Mutating a nanobody against a glutaredoxin

The target is glutaredoxin 2 from Thermovibrio, possibly a single domain of it: MRLLFFSSARCSVCEPLKEKVKAAAEEFGVEFKELPLEQFPQEAAQRLIFSAPTVVAEEEGRELRRWSGVFSVESVREFLRRYKS

The starting binder is a nanobody, numbered sequentially along its chain: QVQLVESGGGLVQAGGSLRLSCVVSGSSFDFEFVGWYRQAPGKQRELVAAINYNGDIIYVDSVKGRFTISKDNAKKTVYLQMNSLKPEDTADYFCNLRPRSLYPSDVWGQGTQVTVSS

Here is the predicted structure of the unmutated complex.
């Protein structure tokens, strides 16, 4: 399982949110990858990323869950806790 | 419970137009997103276009400017208007719906064939 963080240069909250989500991924031993929309438009389109910020949890190319718009890092931690237990 | 029925496919000459419909039943039309995908023989299924509950839209580059996705909430239907069709648009076209849910549970239609002759 890995977390994909889709970000944008126009997203003022993306940098601090990215650092918190990355820390959550590291806490549970989960791979973290940032994908700026401006640099990865094809990857974003293929995963139906309509906006930043969006976090996608995936395994073997299959989406397990996503968080988009306004969400808490604790909801990401709760998901990781459940899947790693 | 949610079911998707595609229609509107057929045989058309290059440069022509078709309008695909995806009728959603078994729900209140409360979805996270609906997308159109296509699969040509011997190829992987690929995204064509998608629309979310807010009306935000994604197109892949190969169809941008030629295809238009839209929805009609009253008819619980998502449309794909395909203009300036090319032989390379020949494929089975599938509707995919992601329900509003914390966890993905995508629903697929059976598909509708589009054949574009030169």
């Amino acid at each position: 399982m890995r977390l994909l963080f889709f970000s944008s240069a126009r997203c003022s909250v993306c940098e601090p949110l990215k650092e918190k989500v990355k820390a959550a991924a590291e806490e549970f031993g989960v791979e973290f990858k940032e994908l700026p929309l401006e640099q990865f438009p094809q990857e974003a389109a293929q995963r139906l990323i309509f906006s930043a910020p969006t976090v996608v949890a995936e395994e073997e190319g299959r989406e397990l869950r996503r968080w988009s718009g306004v969400f808490s890092v604790e909801s990401v931690r709760e998901f990781l806790r459940r899947y790693k237990s | 419970q949610v079911q998707l029925v595609e229609s509107g496919g057929g045989l058309v000459q290059a440069g022509g137009s078709l309008r695909l419909s995806c009728v959603v039943s078994g729900s209140s039309f409360d979805f996270e997103f609906v997308g159109w995908y296509r699969q040509a023989p011997g190829k992987q299924r690929e995204l064509v276009a998608a629309i979310n509950y807010n009306g935000d839209i994604i197109y892949v580059d190969s169809v941008k400017g030629r295809f238009t996705i839209s929805k009609d909430n009253a008819k619980k239907t998502v449309y794909l208007q395909m203009n300036s069709l090319k032989p390379e648009d020949t494929a089975d076209y599938f509707c995919n719906l992601r329900p509003r849910s914390l966890y993905p549970s995508d629903v697929w239609g059976q598909g509708t064939q589009v054949t574009v002759s030169s």

The target site includes a loop carrying Leu48, Ile49 and Phe50, a strand running through Glu63, Leu64, Arg65 and Arg66, and helical residues such as Ala45, Gln46 and Phe79. The binder's CDR1 and CDR2 face the loop, while CDR3 meets the strand.

All structures and binding effects here are computed, not measured. Each round mutates the binder and compares it with the parent, the best design so far.

Round 1. What does p.Asp56Pro do in CDR2?

Result: predicted binding is reduced. Proline lies against target Phe50 as aspartate did, but binder Leu102 loses touch with target Arg65. Proline's constrained backbone may shift how the nanobody sits.

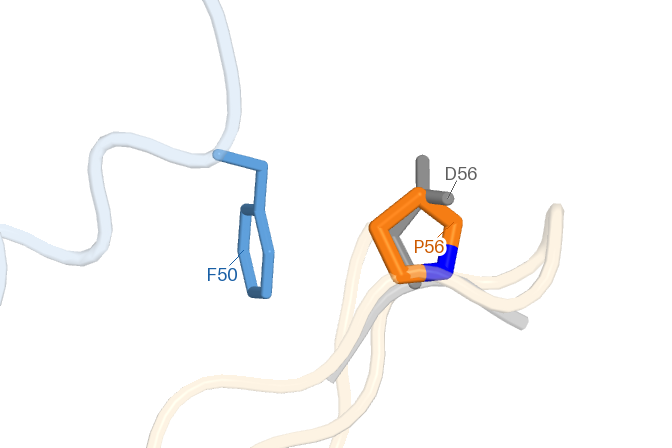
p.Asp56Pro beside target Phe50, with the old side chain gray, the new one orange and target residues blue. These views use one predicted model apiece and draw its polar contacts as dashes; the text follows the consensus of the predictions, so the two can differ.

Round 2. How does p.Leu102Pro fare in CDR3?

Result: the modelled interaction gets stronger, and this becomes the parent. Proline keeps leucine's contact with target Arg65 and adds a backbone-to-backbone hydrogen bond with Arg66, while binder Tyr103 gains a hydrogen bond to Arg65. Binder Asp56, Tyr103 and Pro104 give up packing against target Phe50, Phe79 and Glu63, respectively. The ring probably shapes CDR3 to pair with the strand.

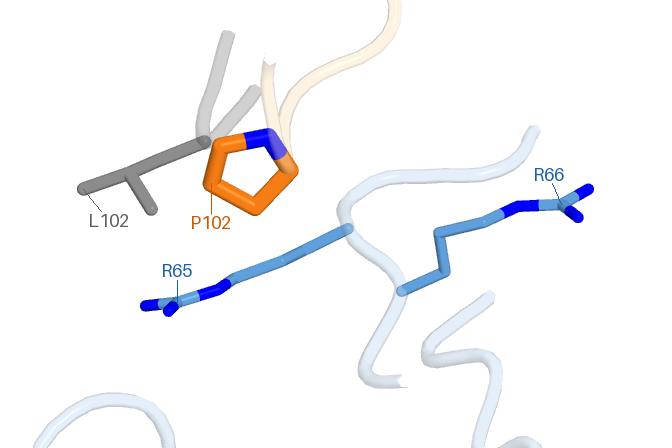
p.Leu102Pro with target Arg65 and Arg66.

Round 3. What follows from p.Asn52Thr in CDR2?

Result: the variant is predicted to bind far worse. Asparagine rests against target Phe50, whereas threonine yields no reliable binding pose. Branching close to the backbone may fit poorly here.

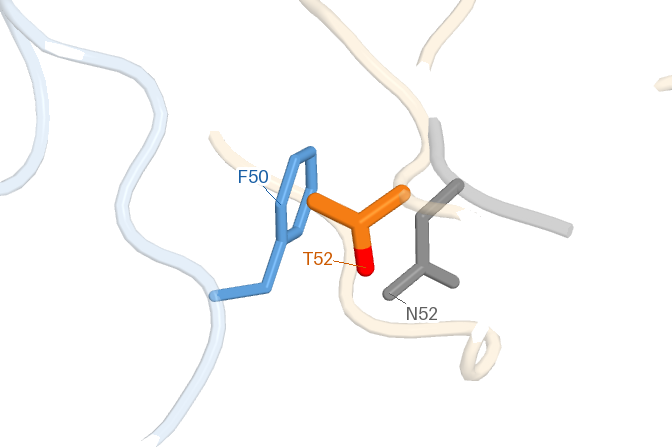
p.Asn52Thr near target Phe50, overlaid on the parent's pose.

Round 4. What about p.Ser101Gly in CDR3?

Result: it is predicted to be beneficial and is carried forward. Neither residue touches the target consistently, but binder Pro104 regains its contact with target Glu63. Glycine may permit a turn that seats the neighbouring residues better.

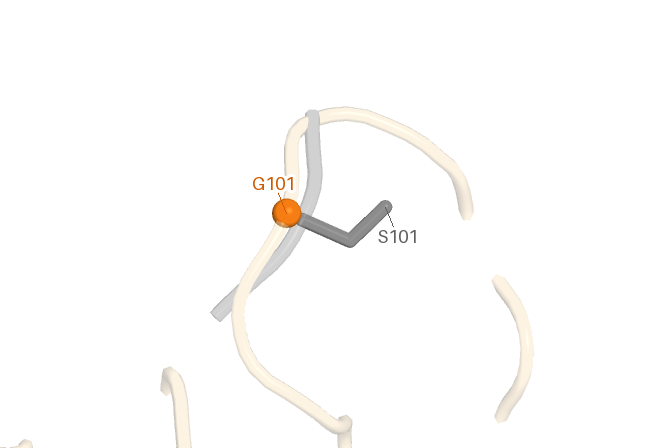
p.Ser101Gly, with no target residue near enough to draw.

Round 5. How does CDR3 respond to p.Pro104Trp?

Result: the modelled interaction gets much weaker. Proline fits against target Glu63 and Leu64; tryptophan lies on Arg65 instead, and the backbone bond from binder Pro102 to target Arg66 disappears. Losing the compact ring seems to pull CDR3 out of register.

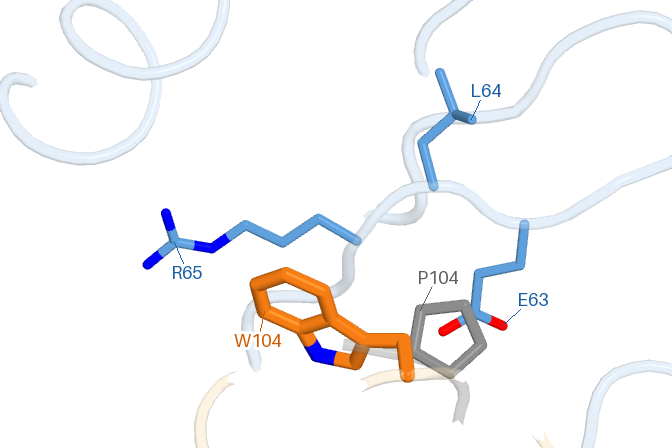
p.Pro104Trp with target Glu63, Leu64 and Arg65.

Round 6. What comes of p.Ala50Ser in CDR2?

Result: predicted binding is sharply reduced. The binder's alanine only grazes target Leu48 and Phe50, and with serine no dependable pose emerges. A hydroxyl may be costly to bury beside these hydrophobic residues.

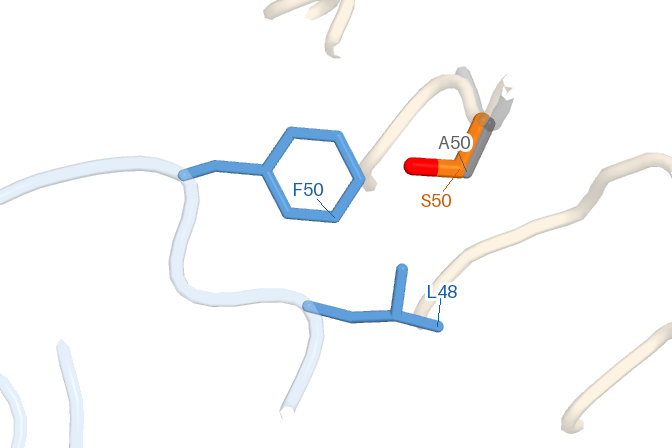
p.Ala50Ser near target Leu48 and Phe50, overlaid on the parent's pose.

Round 7. Where does p.Asn52Phe lead?

Result: it is predicted to be strongly deleterious. An aromatic ring could in principle stack on target Phe50, which asparagine touches, but the complex has no trustworthy pose. There may be too little room.

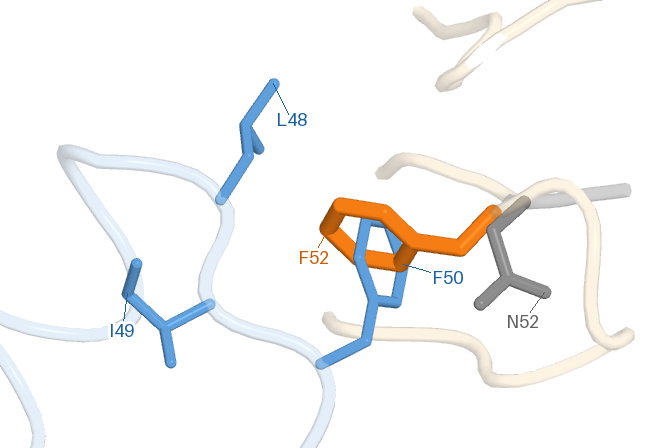
p.Asn52Phe near target Leu48, Ile49 and Phe50, overlaid on the parent's pose.

Round 8. What is the effect of p.Tyr103Met in CDR3?

Result: the modelled interaction gets far weaker. Tyrosine lies against target Arg65, while methionine merely brushes Leu64. Binder Pro102 loses its backbone bond and Pro104 both its contacts, though binder Ala50 closes on target Phe50. The flat ring probably braces CDR3 against the arginine in a way a flexible chain cannot.

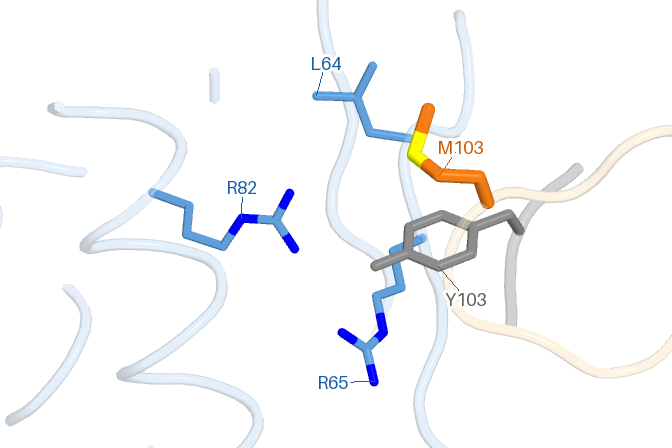
p.Tyr103Met with target Leu64, Arg65 and Arg82.

Round 9. And p.Arg98Ile, also in CDR3?

Result: this variant is predicted to bind much worse. Arginine forms a salt bridge with target Glu63, despite the like charge of target Arg66 nearby. Isoleucine cannot make that bridge and gives no convincing pose, suggesting that the attraction outweighs the repulsion.

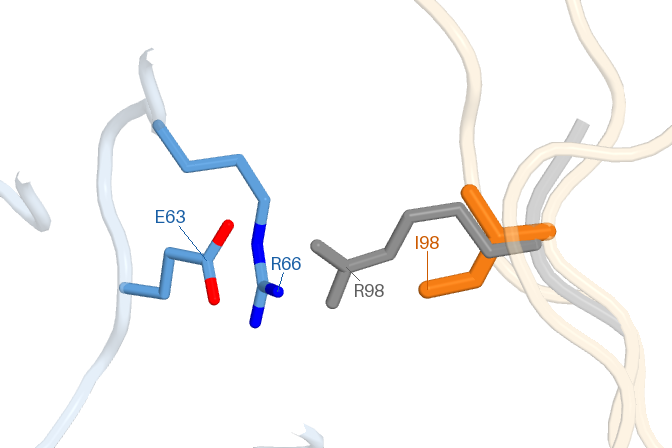
p.Arg98Ile near target Glu63 and Arg66, overlaid on the parent's pose.

Round 10. What happens with p.Ile58Leu in CDR2?

Result: predicted binding is greatly reduced. Isoleucine contacts target Ala45, Leu48 and Phe50; leucine keeps the last two but misses Ala45. Since these side chains are isomers, shape appears to matter as well as hydrophobicity.

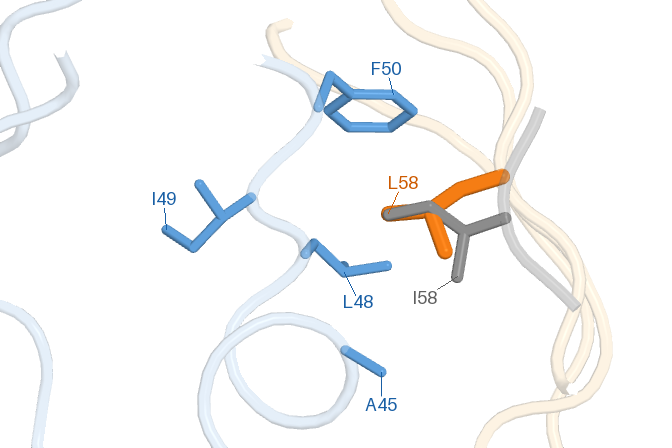
p.Ile58Leu with target Ala45, Leu48, Ile49 and Phe50.

Round 11. How does p.Ile58Tyr compare with the parent?

Result: it is predicted to be highly deleterious. Isoleucine's three-way packing gives way to an uncertain pose. Tyrosine is probably too large for the space among target Ala45, Leu48 and Phe50.

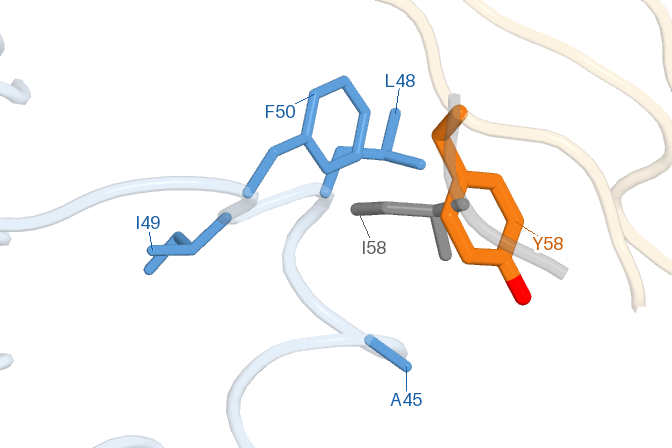
p.Ile58Tyr with target Ala45, Leu48, Ile49 and Phe50.

Round 12. What does p.Pro104Glu bring?

Result: the modelled interaction gets much weaker. Glutamate makes no lasting target contact, binder Pro102 and Tyr103 come off target Arg65, and the backbone bond to Arg66 goes. Repulsion from target Glu63 may contribute, but tryptophan also costs that bond, which points to the loss of proline's shape.

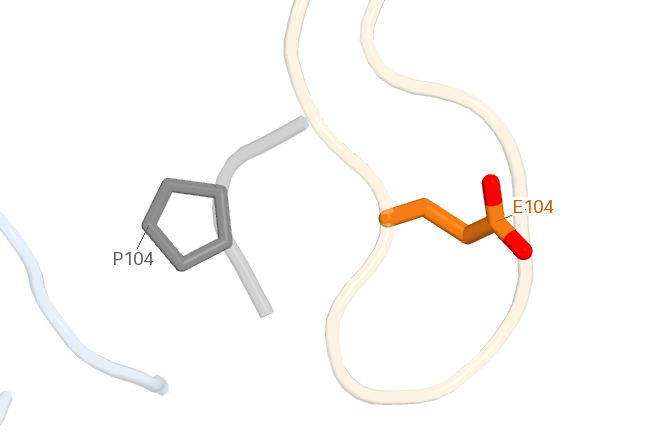
p.Pro104Glu, with the parent overlaid on the new pose and no target residue near enough to draw.

Round 13. What does p.Ile51Met do in CDR2?

Result: it is predicted to be about neutral, so the parent stays. Both residues hardly reach target Phe50. Binder Phe33 picks up a contact with target Arg66, without evident benefit.

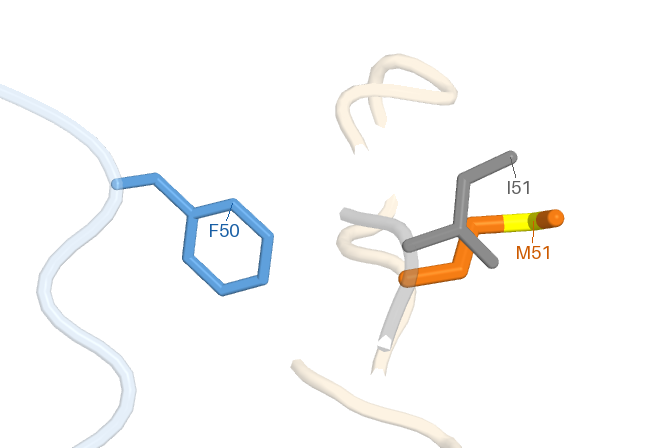
p.Ile51Met with target Phe50.

Round 14. How does p.Ile57Thr fare in the same loop?

Result: predicted binding is improved, and the mutation joins the parent. Threonine, like isoleucine, only skims target Phe50, but binder Phe33 and Arg98 now both pack against target Arg66. The effect seems indirect, and the contacts do not show how it arises.

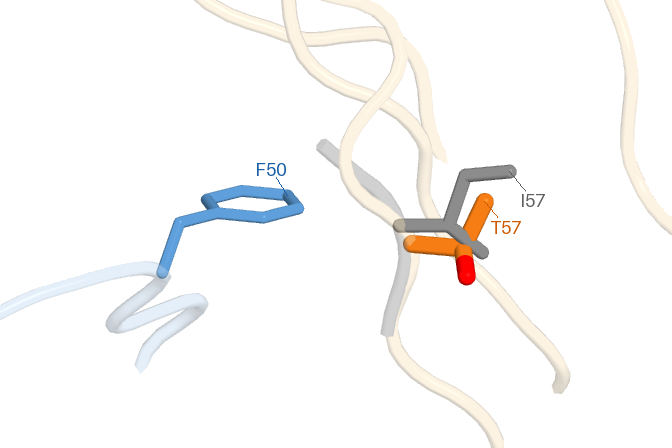
p.Ile57Thr with target Phe50.

Round 15. What follows from p.Pro102Glu?

Result: the variant is predicted to bind worse. Glutamate still touches target Arg65 but forms no salt bridge, and the backbone bond to Arg66 is lost. Binder Arg98 also stops packing on Arg66, while Tyr103 returns to target Phe79. Leucine lacked that bond too, so backbone shape seems to count for more than charge.

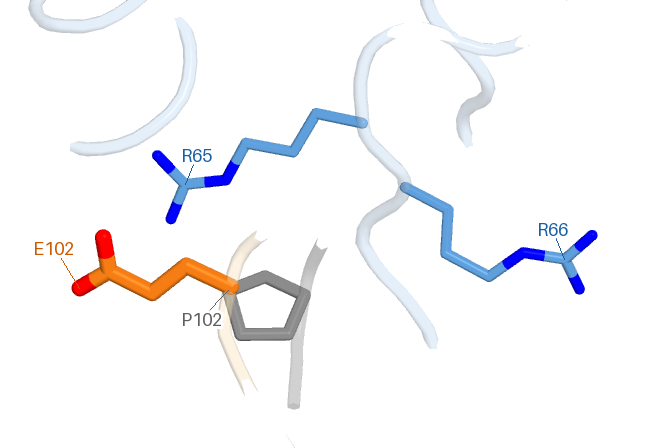
p.Pro102Glu with target Arg65 and Arg66.

Round 16. What about p.Asp56Gly?

Result: predicted binding is essentially unchanged, and the parent is retained. Aspartate now only brushes target Phe50, as does glycine. The side chain looks dispensable, consistent with proline's earlier cost coming from the backbone.

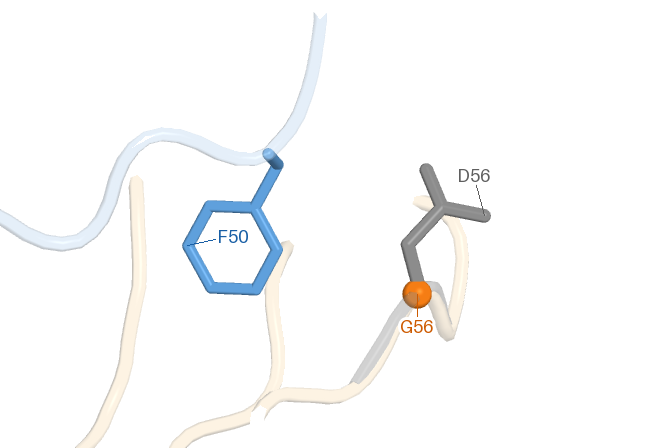
p.Asp56Gly with target Phe50.

Round 17. What comes of p.Asn52Ser?

Result: it is predicted to be roughly neutral and is not carried forward. Serine preserves the contact with target Phe50, which binder Asp56 now also packs against. Set beside threonine and phenylalanine, this suggests a place for small polar residues without a branch at the beta carbon.

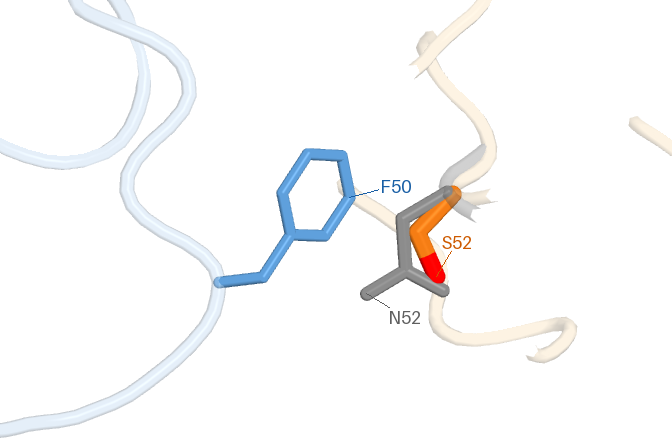
p.Asn52Ser with target Phe50.

Round 18. What is the effect of p.Ile58Ala?

Result: the modelled interaction gets far weaker. Alanine reaches target Phe50 but neither Ala45 nor Leu48, presumably leaving a gap. Smaller, larger and differently branched residues all fall well short of isoleucine.

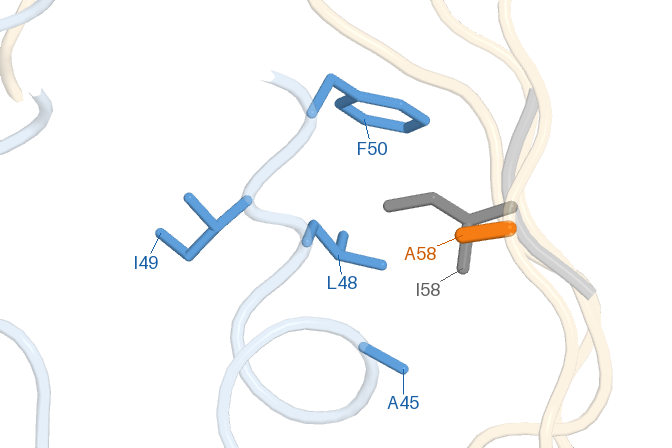
p.Ile58Ala with target Ala45, Leu48, Ile49 and Phe50.

The best design combines p.Leu102Pro, p.Ser101Gly and p.Ile57Thr. It has a confidently modelled interface and is predicted to bind far better than the starting nanobody.

Its sequence is: QVQLVESGGGLVQAGGSLRLSCVVSGSSFDFEFVGWYRQAPGKQRELVAAINYNGDTIYVDSVKGRFTISKDNAKKTVYLQMNSLKPEDTADYFCNLRPRGPYPSDVWGQGTQVTVSS

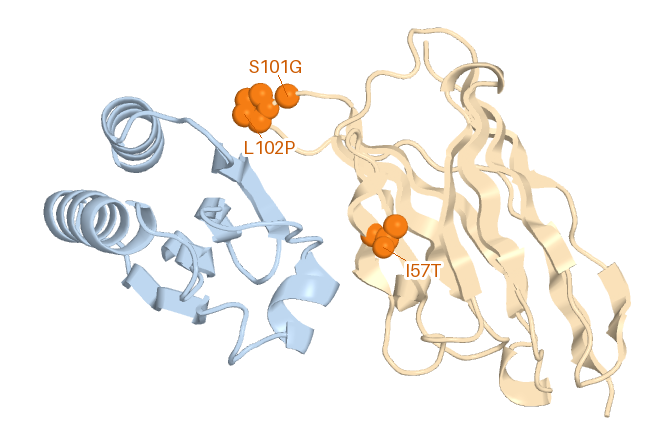
The final complex, with the target pale blue, the binder pale orange and the mutated side chains as orange spheres.

So what does this target want from a binder? Around target Ala45, Leu48 and Phe50, the predictions favor a closely fitted, mostly nonpolar surface: isoleucine at binder position 58, alanine at 50, and asparagine or serine at 52. Binder Phe33 and Leu47 also pack here, though neither was varied.

Along the target strand, they favor binder Arg98 paired with target Glu63, Pro102 hydrogen-bonded through its backbone to Arg66, Tyr103 against Arg65, and Pro104 against Glu63 and Leu64. Binder Gly101 and Thr57 appear to help indirectly.

The predictions argue against bulk or beta-branching at binder position 52, a hydroxyl at 50, proline at 56, and reshaping the side chain at 58. They also disfavor giving up the charge at 98, the aromatic ring at 103, or either proline at 102 and 104, even for an acidic residue near the target's arginines.